# Substitutions in a helical minibinder against arsenate reductase

The starting design is a 64-residue helical minibinder that sits against arsenate reductase from Pseudomonadota. Every structure and outcome here is computed, and none rests on a binding measurement.

Target sequence: MITVYGIPNCDTVKKARKWLDERGVTYSFHDFKKGGLTPERAADWIAELGVEKVVNKRGTTWKKLDPAIQESVTDTTAPALLASHTSLVKRPVIDLGEIRLIGFDKSVQADLEALLD

Starting design: SMSPELAELIAHVFAMAYSWYLEAGKKEEIERVIRDFAKFFGVSEEEAERALEKEMEKIKEEQQ

The binder's first helix supplies most of the interface. Its L6, L9 and I10 lie against a patch formed by target D66, A68 and I69. Further along, binder V13, F14 and A17 gather around target T77, and binder M16 meets target L81. Binder W20 reaches target P39, E40, A43 and P79, while its neighbor Y21 engages target T76, a loop residue. From the second helix, R32 hydrogen-bonds to that same threonine and F40 rests on target A68.

Each design below makes one substitution in the parent, meaning the best design up to that point, and is compared with it.

## F14E

Binder F14, midway along the first helix, lies against target T77 and is changed here to glutamate. As long as F14E is included, the binder is predicted to underperform the parent by a wide margin. The design cannot be placed on the target with confidence. A likely reason is that a charged carboxylate is costly to shield from water in a space suited to an aromatic ring. The parent keeps F14.

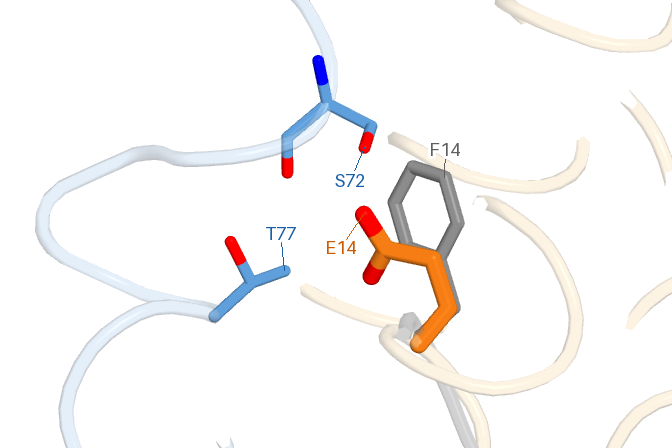
F14E laid onto the parent's pose, with the old side chain in gray, the new one in orange and target S72 and T77 in blue. In every panel, a dashed line is a polar contact in that particular model; some don't hold up in repeat predictions, and the text doesn't count them.

## W20L

Leucine replaces binder W20, which sits late in the first helix, touches target P39, E40, A43 and P79, and hydrogen-bonds to E40. Following W20L, the target is expected to be bound far worse than by the parent. No reliable binding mode emerges. Leucine is hydrophobic, but it probably cannot span the surface that the indole covers, and its side chain has no hydrogen-bond donor. W20 stays.

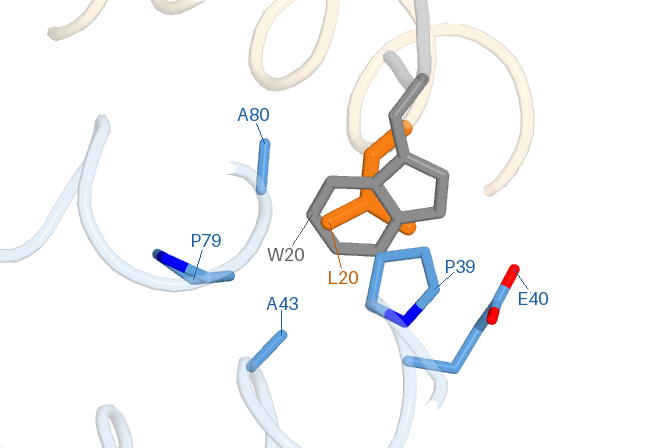
W20L beside target P39, E40, A43, P79 and A80.

## E23A

Binder E23, toward the end of the first helix, has no lasting contact with the target and becomes alanine. The predicted outcome for E23A is a binder likely tighter than the parent. A23 has no lasting contact either, but binder F14 now also touches target S72. The benefit seems indirect: alanine favors helices, and removing a negative charge may ease the approach to a site containing target E40. The design with E23A becomes the parent.

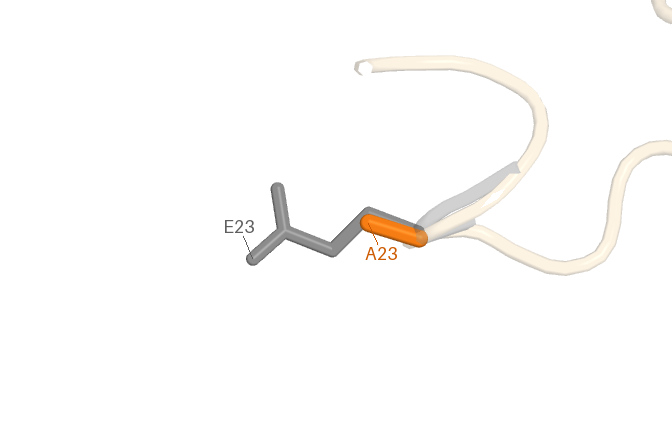
E23A on the binder, with no target residue near enough to be drawn.

## L6M

Near the start of the first helix, binder L6 rests against target D66 and I69. This design puts methionine there. As long as L6M is present, the binder is expected to bind less well than the parent. M6 touches the same residues, so the contacts do not explain the drop, though a more flexible chain may cost more to hold in place. L6 is retained.

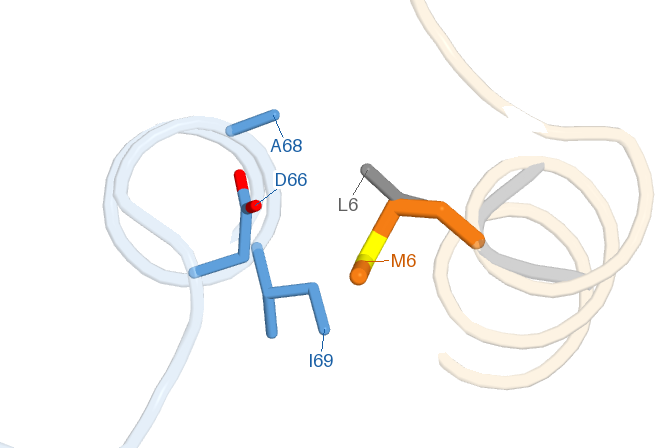
L6M with target D66, A68 and I69.

## I10V

Binder I10, in the first helix, meets target A68 and I69. Valine shortens it by one carbon while keeping its beta branch. Following I10V, the target is predicted to be bound far better than by the parent. V10 keeps the same partners, and binder L6 gains a contact with target A68. The smaller side chain may let this end of the helix settle more snugly on the target. I10V is carried forward alongside E23A.

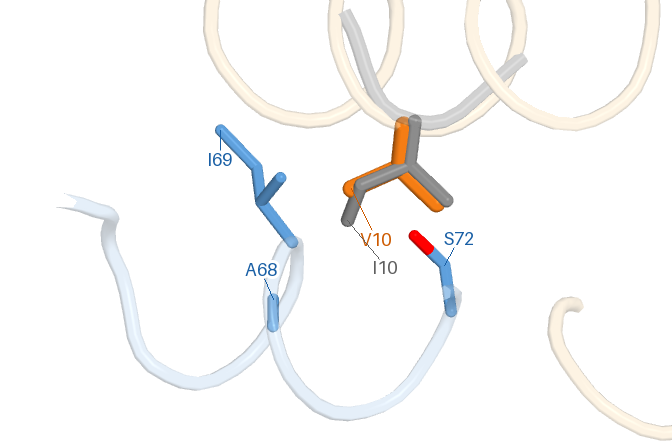
I10V facing target A68, I69 and S72.

## V10F

Binder V10, against target A68 and I69, is now exchanged for phenylalanine. For V10F, the computed result is a binder likely far looser than the parent. Its position on the target is uncertain. Together with the preference for valine over isoleucine, this suggests a tight space that cannot take an aromatic ring. V10 remains.

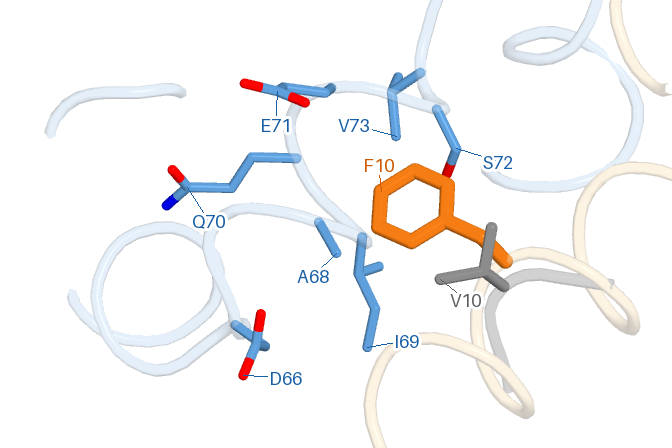
V10F laid onto the parent's pose, near target D66 and the stretch from A68 to V73.

## A17P

Proline takes the place of binder A17, which touches target T77 from within the first helix. As long as it carries A17P, the binder is predicted to fall far short of the parent. No well-defined complex results. Proline lacks the backbone NH needed for helical hydrogen bonding, so it probably distorts the helix that presents most of the interface. The substitution is dropped.

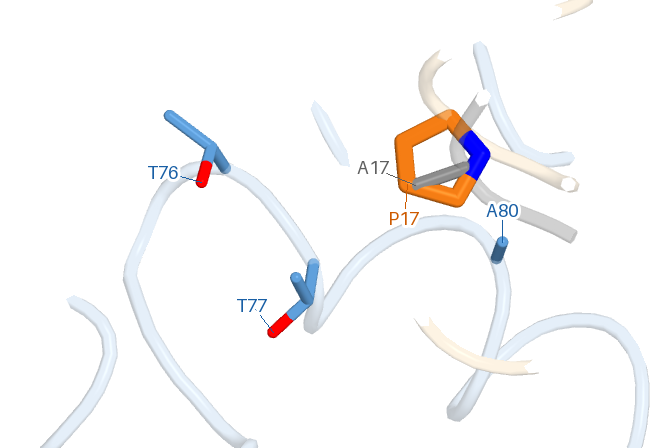
A17P next to target T76, T77 and A80.

## A17L

The same binder alanine, with its methyl group against target T77, becomes leucine. Following A17L, modelled binding is far worse than the parent's, and the design has no dependable placement. Leucine is comfortable in helices, so bulk is the likelier problem this time. Position 17 appears to need a residue that is both small and compatible with a helix, and the parent keeps alanine.

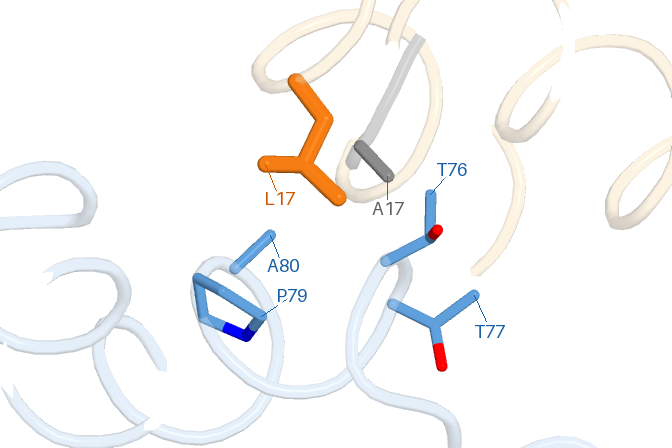
A17L among target T76, T77, P79 and A80.

## D36N

Binder D36, in the second helix, only grazes target T76. Asparagine keeps its size and removes its charge. The prediction for D36N is a binder likely much looser than the parent. How it would sit on the target is unresolved, and so faint an original contact does not account for so large a loss. The carboxylate may matter near the target loop, or may steady binder R32 one turn away. D36N is not kept.

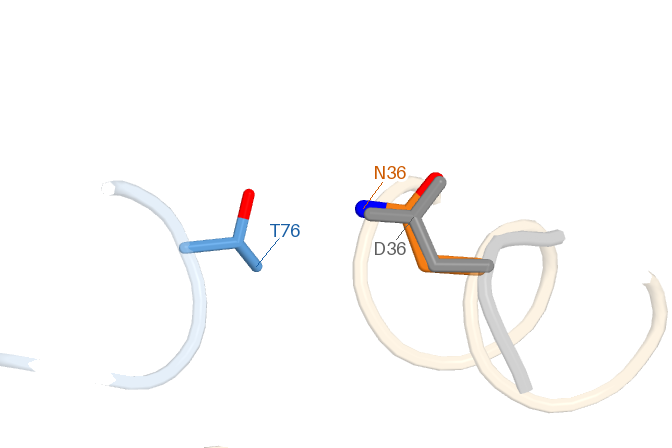
D36N near target T76.

## Y21N

Binder Y21, late in the first helix, leans on target T76 and hydrogen-bonds to its backbone. Here it becomes asparagine. As long as Y21N is included, the binder is expected to lag far behind the parent. No trustworthy arrangement of the complex is found. Asparagine can form hydrogen bonds, but it is probably too short to reach the loop backbone and has no ring to cover the threonine. Y21 stays.

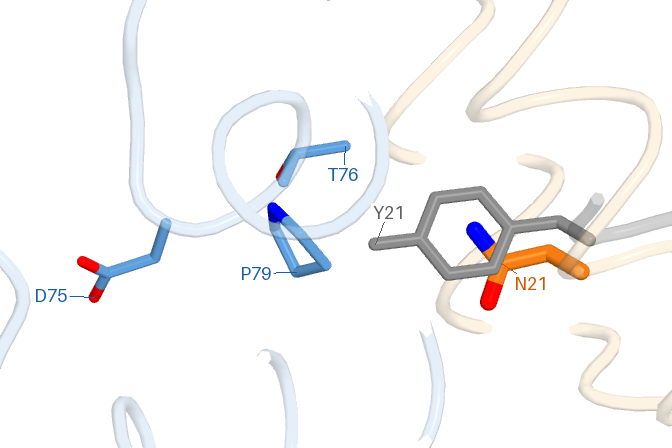
Y21N with target D75, T76 and P79.

## F14D

Aspartate replaces binder F14, which in the current parent contacts target S72 and T77. Following F14D, the target is predicted to be held far more weakly than by the parent. The binding geometry is too uncertain to assign contacts. As with glutamate, the likely cause is the loss of a broad nonpolar surface combined with a charge in the middle of the interface. F14 is retained.

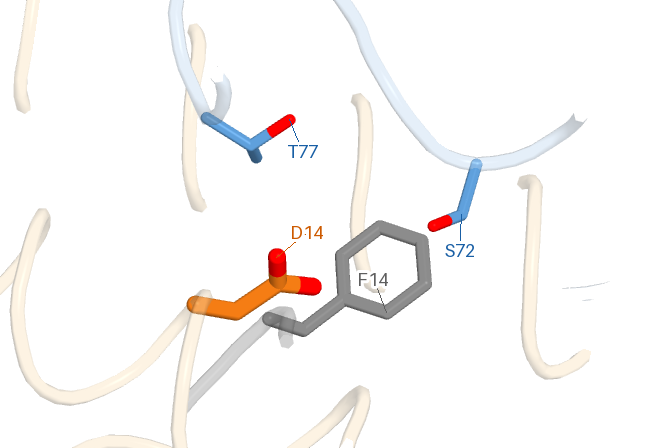
F14D opposite target S72 and T77.

## F40M

From the second helix, binder F40 covers target A68, E71 and S72. This design substitutes methionine. The computed outcome for F40M is a binder likely far looser than the parent. M40 still meets target A68 and E71 but not S72, and binder L6 loses its contact with target A68. The flat, rigid ring may brace this part of the interface in a way that a flexible chain cannot. The parent keeps F40.

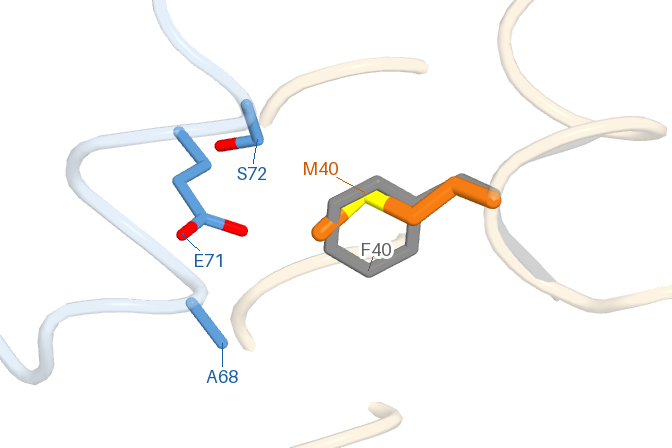
F40M alongside target A68, E71 and S72.

## A51K

Binder A51 lies in the third helix, makes no persistent contact with the target, and is changed to lysine. With A51K included, the binder is predicted to track the parent closely. K51 does not engage the target either, and its charge presumably stays in solvent. The parent is unchanged.

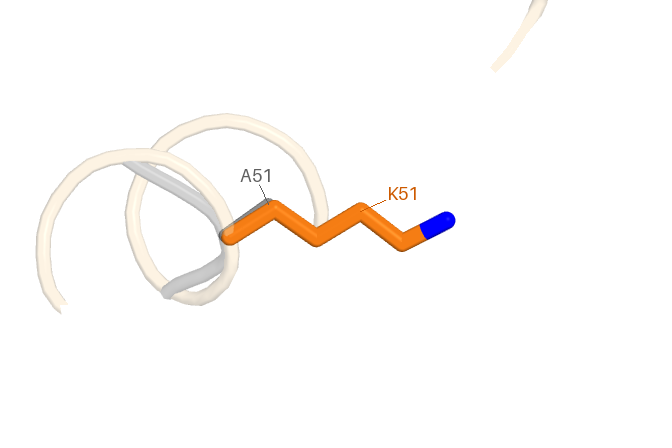
A51K on the binder, with no target residue close enough to appear.

## L9Y

Tyrosine replaces binder L9, a first-helix residue that touches target I69. Following L9Y, the target is expected to be bound worse than by the parent. Y9 still touches I69, so the contacts alone give no reason. A compact aliphatic side chain may simply fit the isoleucine better than a large ring with a polar tip. L9 remains.

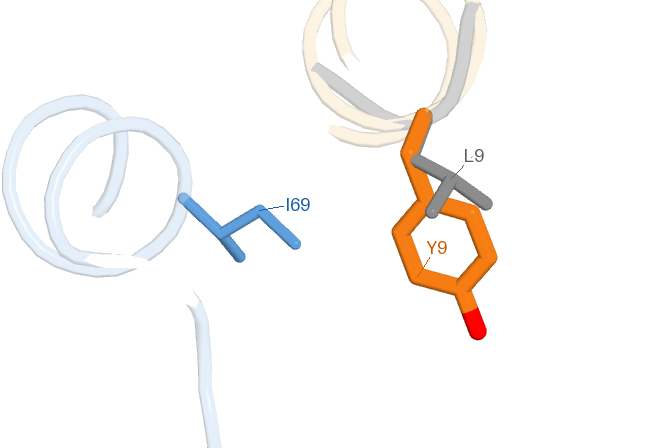
L9Y beside target I69.

## L6N

Binder L6, now in contact with target D66, A68 and I69, becomes asparagine. As long as L6N is present, the binder is predicted to underperform the parent. N6 stays against target D66 and forms a hydrogen bond to it, but gives up A68 and I69. The new bond apparently does not repay the lost nonpolar packing. With methionine also disfavored, leucine's shape seems to matter as well as its hydrophobicity. L6 stays.

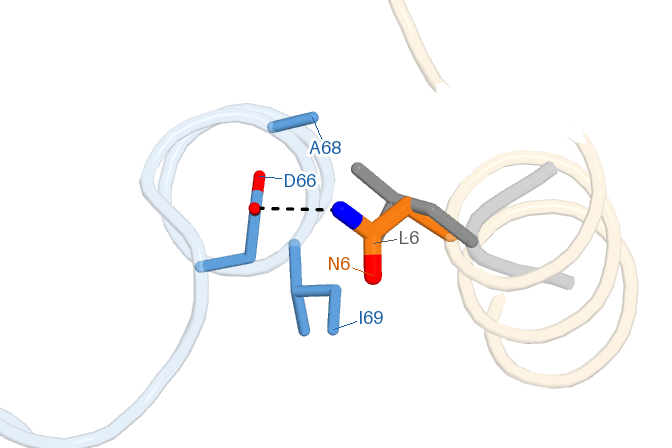
L6N near target D66, A68 and I69.

## W20N

Binder W20, spread across target P39, E40, A43 and P79 and hydrogen-bonded to E40, is exchanged for asparagine. The modelled result for W20N is a binder likely much looser than the parent. No clear docking position emerges. Neither a small hydrogen-bond donor nor the nonpolar leucine stands in for tryptophan, which points to the size and flat face of the indole as the important features. W20 is retained.

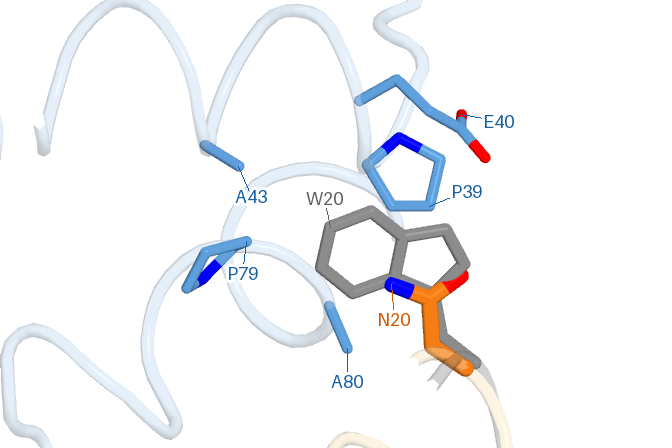
W20N among target P39, E40, A43, P79 and A80.

## D36E

Binder D36, just brushing target T76, is lengthened by one methylene to glutamate. Following D36E, the target is predicted to be bound better than by the parent. E36 lies against target T76 and hydrogen-bonds to both T74 and T76, although binder V13 loses its contact with target T77. The extra length probably brings the carboxylate within reach of the loop. Read with D36N, this suggests that both charge and reach count here. D36E is carried forward.

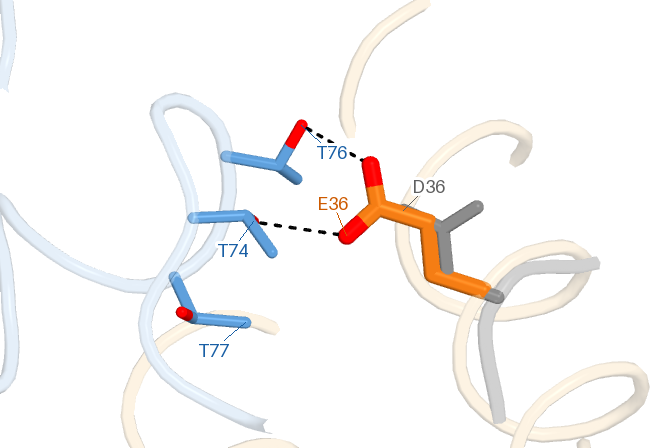
D36E with target T74, T76 and T77.

## M16N

Binder M16, in the first helix, rests on target L81 and H85 and is changed to asparagine. The prediction for M16N is a binder likely on par with the parent. N16 loses those contacts and only skims target A80, so the methionine's packing appears to add little overall. The parent keeps M16.

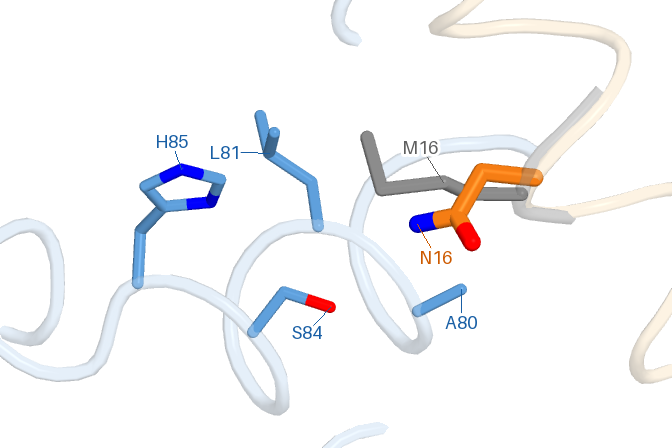
M16N near target A80, L81, S84 and H85.

## The design with I10V, E23A and D36E

The best design overall combines I10V, E23A and D36E. It is predicted to bind far better than the starting design, and its interface is modelled with confidence.

Final design: SMSPELAELVAHVFAMAYSWYLAAGKKEEIERVIREFAKFFGVSEEEAERALEKEMEKIKEEQQ

In this model, binder Y21, R32, V33 and E36 surround target T76, with Y21 and E36 supplying the hydrogen bonds. Binder R32 and W20 still touch their original partners, but without the hydrogen bonds they make in the starting design.

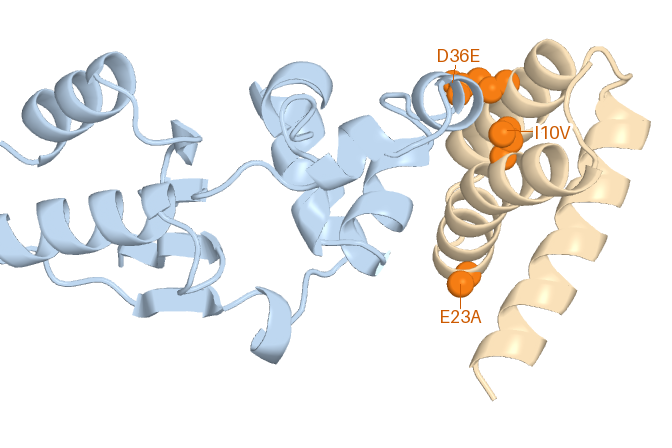
The whole final complex, with the target in pale blue, the binder in pale orange and the side chains changed by I10V, E23A and D36E as orange spheres.

## What this target wants from a binder

Around target A68 and I69, the predictions favor compact aliphatic side chains: leucine at binder positions 6 and 9, and valine at 10. They favor large aromatic residues elsewhere, with binder F14 on target S72 and T77, binder W20 across target P39, E40, A43 and P79, and binder F40 on target A68, E71 and S72. Alanine suits binder position 17, close against target T77. At the target loop holding T74 and T76, they favor hydrogen-bonding side chains with enough reach, namely binder Y21 and E36.

Away from the contacts, alanine is preferred to glutamate at binder position 23. Lysine at 51 makes little predicted difference, as does asparagine at the contacting position 16. The predictions argue against bulk at binder positions 10 and 17, proline at 17, acidic residues at 14, asparagine at 36, and trading the aromatic residues at 20, 21 or 40 for smaller side chains.